The target is a predicted acetyltransferase from Pseudomonadota, and the sequence used may cover just one domain of the protein.

Target sequence: MLIAKLAKEHDKSGFDCENEALNRFIRQQASQLLKRHETVIYGAIDNNRLAGFYTLSACQIMQSDDTELLKRQSPHSPIGCVLLGRLAVDKAYKGRRLGADLLLHAMQTAKKLSQMMGLAFVIVDAKDDTAKAFYERFGFVELSQHPLRLCYAIKDIPNF

The site is largely helical. It takes in A100, D101, L104, H105 and M107 along one stretch, F134, R137 and F138 along another, and D156 near the C-terminus. Strands supply I3 and Y152, and loops supply M1, R97, P158, N159 and F160.

The binder is a 125-residue nanobody, numbered sequentially along its chain and not by an antibody scheme.

Starting binder sequence: QVQLQESGGGLVQAGGSLRLSCAASGGTSDLIVMGWFRQAPGKEREFVAASGLSNRFTYYADSVRGRFTISRDNAKNTVYLEMNSLKPEDTAVYYCAASKKLPRTLSDPSLYDFWGQGTQVTVSS

All structures here are computed, and every statement about binding is a prediction drawn from a modeled interface, not a measurement. Each variant is built on, and compared with, the best design up to that point, called the template.

## Variant 1: R56D

The binder's R56, in CDR2, forms a salt bridge with the target's D101, packs against it and I3, and hydrogen-bonds to the backbone of M1. For R56D, predicted binding to the target is lower.

The aspartate finds no lasting contact, and the binder's S54 and F57 also lose their hold on the target's D101. A short, acidic side chain probably cannot span the gap and is repelled by the carboxylate that arginine paired with. The starting design remains the template.

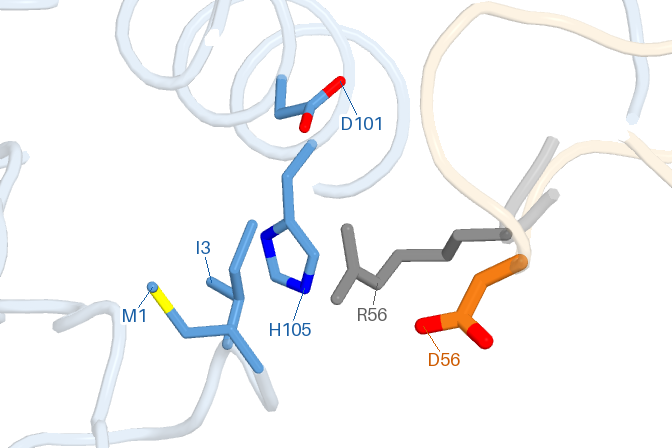
R56D is shown with target residues M1, I3, D101 and H105, with the old side chain in gray, the new one in orange and the target's residues in blue. In every panel, a dashed line is a polar contact in that particular model; a bond that most other predictions lack is treated as absent in the text.

## Variant 2: R104K

In CDR3, the binder's R104 lies against the target's D156 and forms a salt bridge with it. With R104K, the modeled affinity for the target rises.

Lysine keeps both interactions. Elsewhere, the binder's F57 gains contact with the target's Q108, while its I32 loses contact with R137. A positive charge appears to suit D156 in either form, and the contacts do not show why lysine does better. R104K is carried forward.

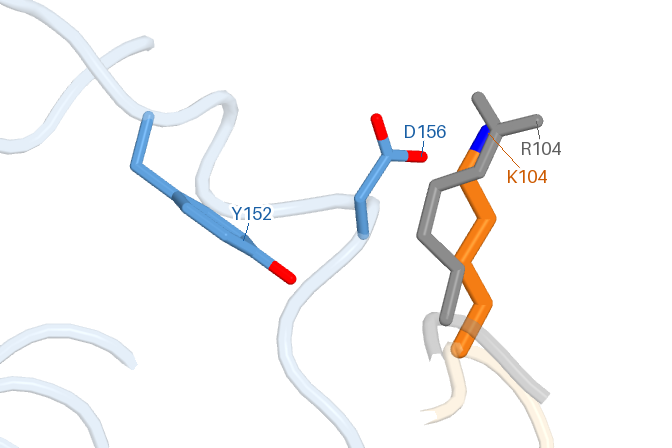
R104K is shown with target residues Y152 and D156.

## Variant 3: K101W

The binder's K101, also in CDR3, has no consistent contact with the target. Swapped into the template, K101W is predicted to impair binding.

Tryptophan does reach the target's E136 and R137, and the neighboring binder residue L102 gains a backbone-to-backbone hydrogen bond with R137. These added contacts do not account for the decline. One possibility is that a bulky ring is a poor substitute for a flexible, charged chain beside two charged residues. The template keeps its lysine.

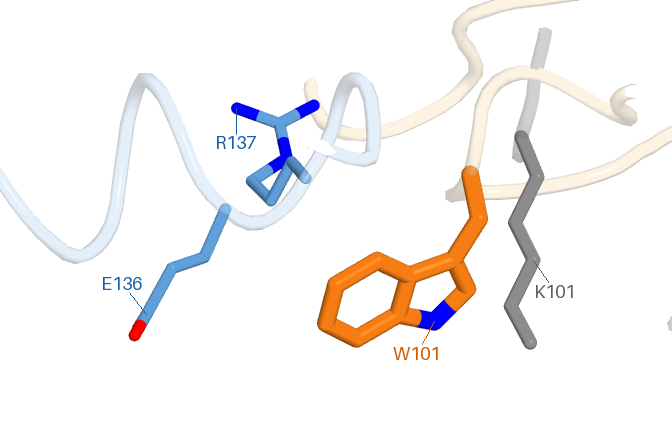
K101W is shown with target residues E136 and R137.

## Variant 4: L53V

The binder's L53, in CDR2, rests on the target's A100 and F138. For L53V, computed binding is higher.

Valine stays on A100 and touches the target's D101 in place of F138. The binder's R56 adds packing against D101, and its L31 gains a backbone hydrogen bond to the target's R97. The shorter side chain may let the loop settle closer to the helix while keeping a nonpolar surface against the alanine. L53V joins R104K in the template.

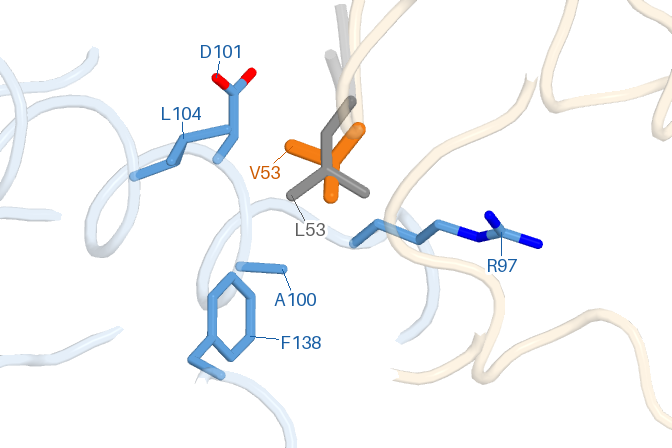
L53V is shown with target residues R97, A100, D101, L104 and F138.

## Variant 5: F57Y

The ring of the binder's F57, in CDR2, sits among the target's D101, L104, H105, Q108 and F160. When F57Y is introduced, the predicted affinity holds about steady.

Tyrosine retains all of that packing except Q108, and adds hydrogen bonds to the target's D101 and to the backbone of D101 and H105. The new bonds may do no more than repay the cost of taking a hydroxyl group out of water. The template stays as it is.

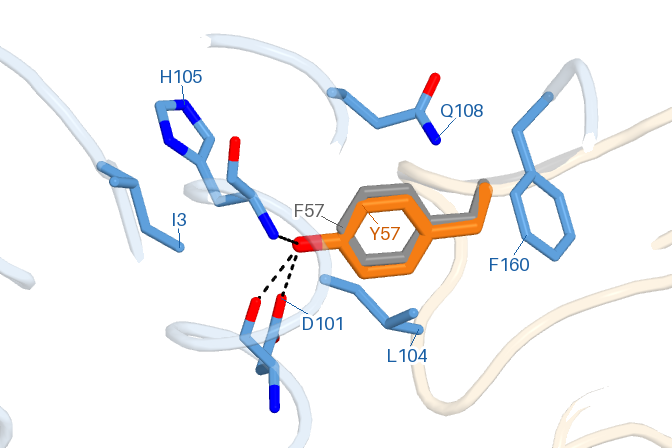
F57Y is shown with target residues I3, D101, L104, H105, Q108 and F160.

## Variant 6: F57M/Y59E

This variant replaces the same ring together with the binder's Y59, a CDR2 residue that only grazes the target's N159. Placed in the template, F57M/Y59E severely impairs modeled binding.

Methionine still reaches the target's L104, H105 and F160, but not D101 or Q108, and the binder's R56 stops packing against D101. The glutamate merely brushes N159 and F160. A flexible chain may fill this space less well than a ring, or the new charge may be unwelcome, and this variant cannot separate the two. Neither replacement is kept.

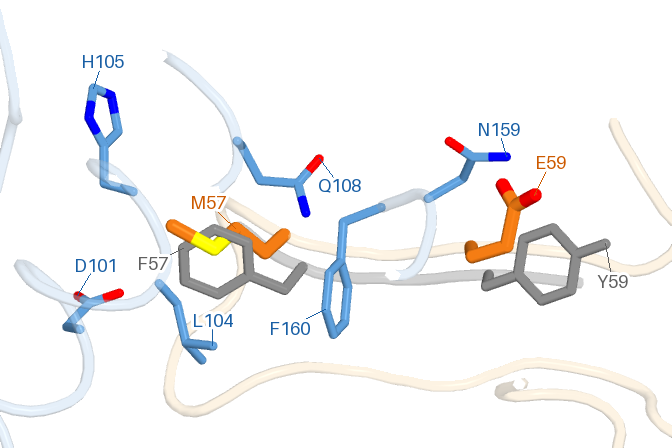
F57M/Y59E is shown with target residues D101, L104, H105, Q108, N159 and F160.

## Variant 7: R56D

R56D is now tried in the template carrying L53V and R104K, where the arginine still engages the target's M1, I3 and D101. For this replacement, predicted binding is much lower.

The model no longer places the binder on the target with confidence, so no new contacts can be described. The result agrees with variant 1 and again suggests that an acid cannot stand in for the salt-bridge partner of D101. The template retains R56.

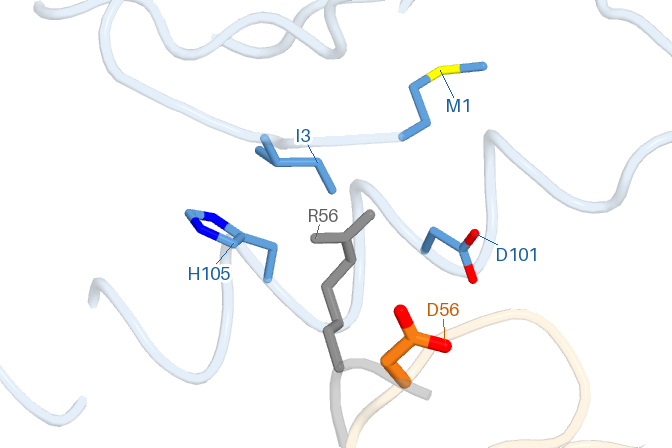
R56D is shown with target residues M1, I3, D101 and H105.

## Variant 8: F57E

Here an acidic side chain replaces the binder's F57, which packs against the target's D101, L104, H105, Q108 and F160. With F57E, the computed affinity falls.

Glutamate keeps only the packing on the target's L104 and F160, and brings its negative charge close to D101. The binder's Y59 gains contact with the target's N159. Charge repulsion and the loss of the broad aromatic surface probably both contribute to the decline. The template is unchanged.

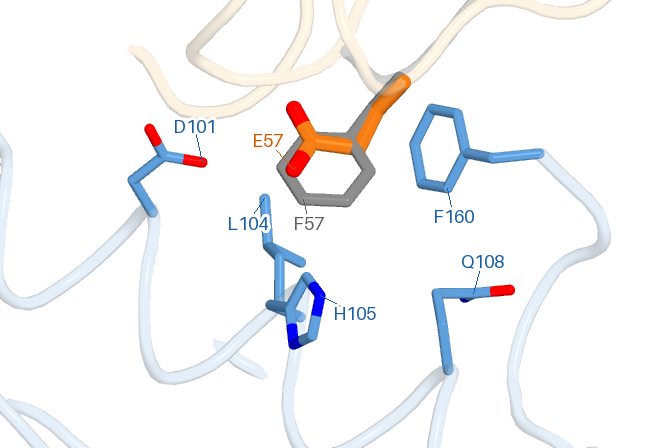
F57E is shown with target residues D101, L104, H105, Q108 and F160.

## Variant 9: D30A

In CDR1, the binder's D30 lies against the target's R137. Swapped into the template, D30A leaves predicted binding essentially unaltered.

Alanine makes only glancing contact with the target's R97 and R137. Although an aspartate near an arginine looks like a natural pairing, this one seems to contribute little. The replacement is not carried forward.

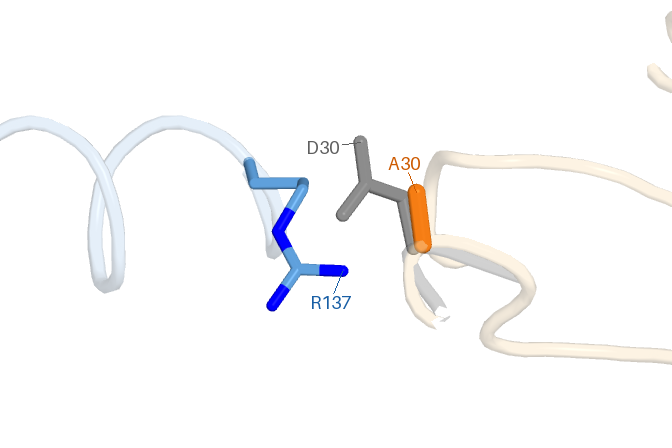
D30A is shown with target residue R137.

## Variant 10: R56D/L106F

This variant changes the binder's R56, which contacts the target's M1, I3 and D101, and its L106, which packs from CDR3 against the target's P158 and F160. For R56D/L106F, modeled binding is far lower.

No reliable bound arrangement emerges. R56D alone does the same to this template in variant 7, so it is enough to explain the result, and the effect of phenylalanine at binder position 106 remains unknown. Both replacements are dropped.

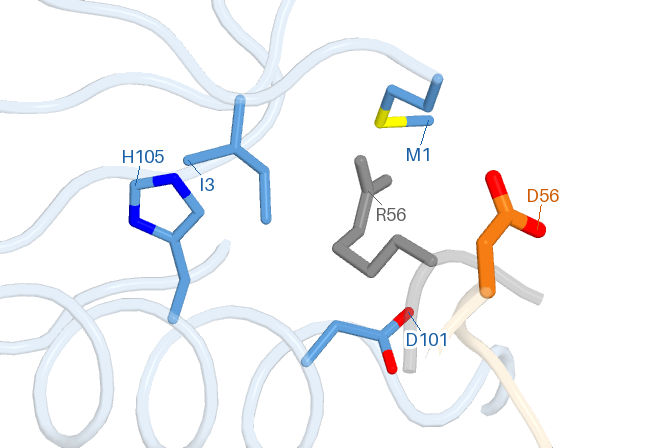
R56D is shown with target residues M1, I3, D101 and H105.

## Variant 11: D30Y/F57Y

Two tyrosines go into the binder, one for D30, which touches the target's R137, and one for F57, the ring beside the target's L104 and H105. Through D30Y/F57Y, the predicted affinity rises.

The binder's Y30 spreads over the target's R97, A100 and R137 and makes a backbone hydrogen bond to R137, while Y57 repeats the contacts of variant 5. The binder's framework residue N74 gains packing and a hydrogen bond with R97, and its Y59 meets N159. Its L31 and L102 lose contacts with R97 and M107, respectively.

Because F57Y alone makes little difference to this template, D30Y is the likelier source of the gain, though the two may cooperate. An aromatic ring is well suited to lying against arginine side chains. Both tyrosines enter the template.

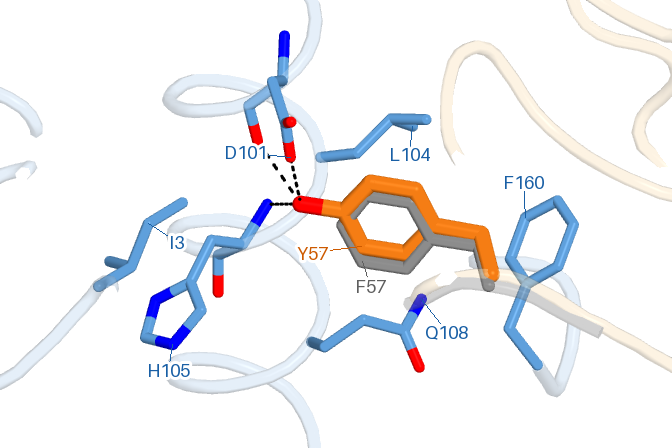
F57Y is shown with target residues I3, D101, L104, H105, Q108 and F160.

## Variant 12: P103L

The binder's P103, in CDR3, makes only slight contact with the target's P158. Introduced into the template, P103L is expected to impair binding.

Leucine touches P158 just as lightly, and the changes appear elsewhere. The binder's Y30, Y59 and K100 lose contacts with the target's A100, N159 and R137, respectively, while its V53 and L102 gain contacts with F138 and M107. Proline restricts the backbone, so it may be holding CDR3 in a shape that suits the whole interface. The template keeps P103.

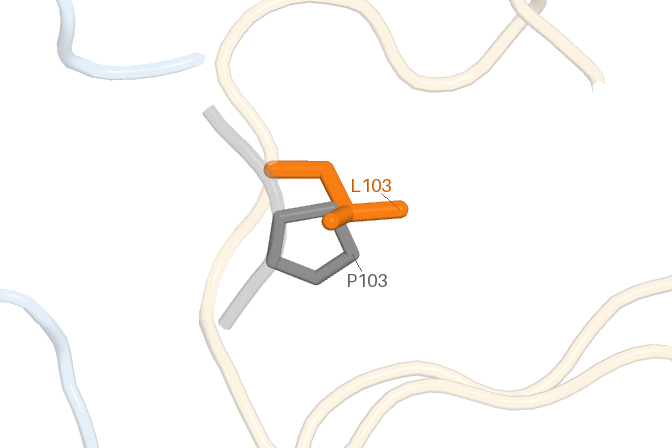
P103L is shown with no target residue near enough to be drawn.

## Variant 13: Y57V/K100E

The binder's Y57 packs against the target's D101, L104, H105 and F160 and hydrogen-bonds to D101 and H105. Its K100, in CDR3, makes a backbone hydrogen bond to the target's R137. For Y57V/K100E, computed binding is much lower.

Valine retains only the packing on the target's L104 and H105, and glutamate hardly reaches R137. Contacts also shift around the site, with the binder's N77 losing a hydrogen bond to the target's R97. The loss fits the other variants that remove the ring at position 57, but the charge reversal at 100 may share responsibility. The template is unchanged.

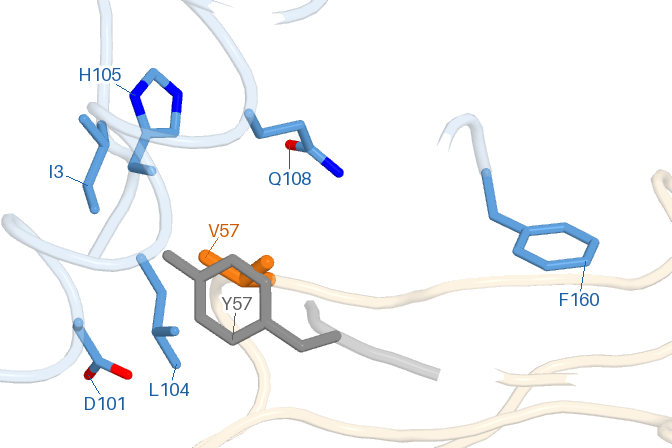
Y57V is shown with target residues I3, D101, L104, H105, Q108 and F160.

## Variant 14: L31N/S54R

The binder's L31, in CDR1, skims the target's R97, and its S54, in CDR2, hydrogen-bonds to the target's D101. With L31N/S54R, the modeled affinity holds roughly steady.

Asparagine remains at the fringe of R97. The new arginine forms a salt bridge with the target's D101, packs against it and R97, and hydrogen-bonds to the backbone of R96. A second cation may add little when the binder's R56 already pairs with D101, or the two replacements may offset each other. Neither is adopted.

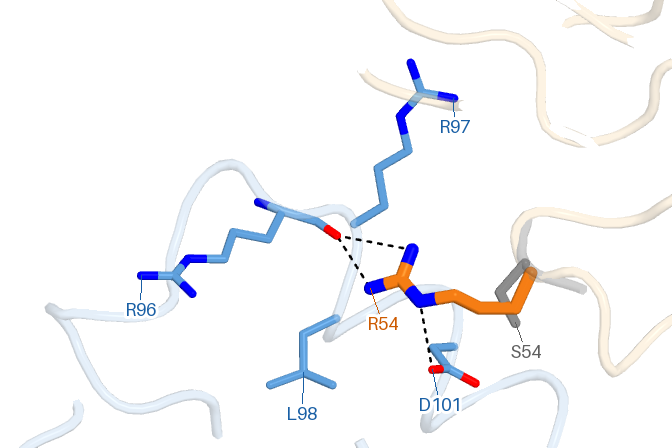
S54R is shown with target residues R96, R97, L98 and D101.

## Variant 15: P103Y

An aromatic residue now replaces the binder's P103, which lightly touches the target's P158. Swapped into the template, P103Y sharply impairs predicted binding.

Tyrosine gains no real contact with P158. Over in CDR1, the binder's Y30 loses its packing on the target's R97 and A100 and its hydrogen bond to R137, although L31 regains a bond to R97. As with P103L, the likely cause is an altered loop shape that disturbs how the binder sits, perhaps made worse here by the larger side chain. The proline stays.

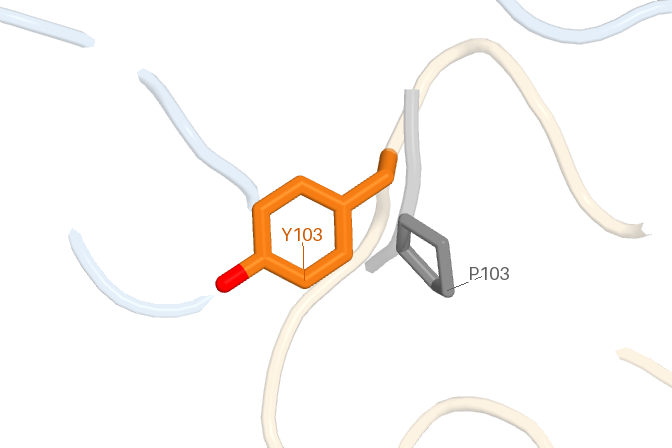
P103Y is shown with no target residue near enough to be drawn.

## The final design and what the target favors

The best design overall is variant 11, which carries D30Y/L53V/F57Y/R104K. It is predicted to bind far better than the starting nanobody, and its interface is modeled with confidence.

Final binder sequence: QVQLQESGGGLVQAGGSLRLSCAASGGTSYLIVMGWFRQAPGKEREFVAASGVSNRYTYYADSVRGRFTISRDNAKNTVYLEMNSLKPEDTAVYYCAASKKLPKTLSDPSLYDFWGQGTQVTVSS

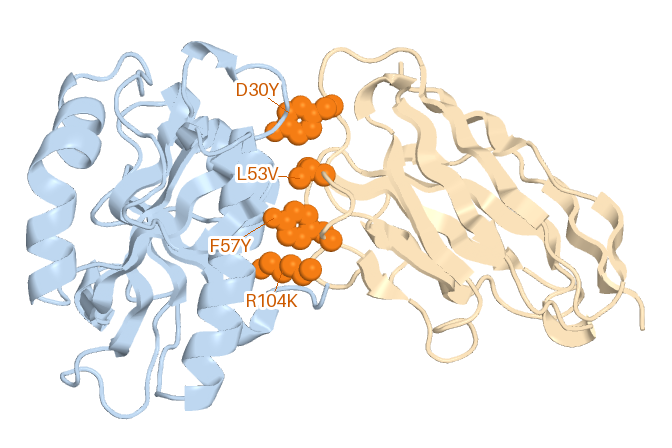
The whole final complex is shown with the target in pale blue, the binder in pale orange and the side chains that differ from the start as orange spheres.

The predictions favor a CDR2 built around the target's D101, with arginine at binder position 56 for the salt bridge and an aromatic ring at 57 to cover the target's L104, H105 and F160. At 53, they prefer the compact valine to leucine against the target's A100. In CDR1, tyrosine at 30 appears to suit the surface between the target's R97 and R137, although it is tested only alongside Y57.

In CDR3, the predictions favor lysine over arginine at 104, opposite the target's D156, and proline at 103 despite its minimal contact. The binder's L102 and L106 provide nonpolar packing on the target's P158 and F160, but no variant isolates their contribution.

The predictions argue against acidic residues at binder positions 56 and 57, loss of the ring at 57, tryptophan at 101, and leucine or tyrosine at 103. Added contacts alone are a poor guide on this target, since several variants gain them with no rise in predicted affinity.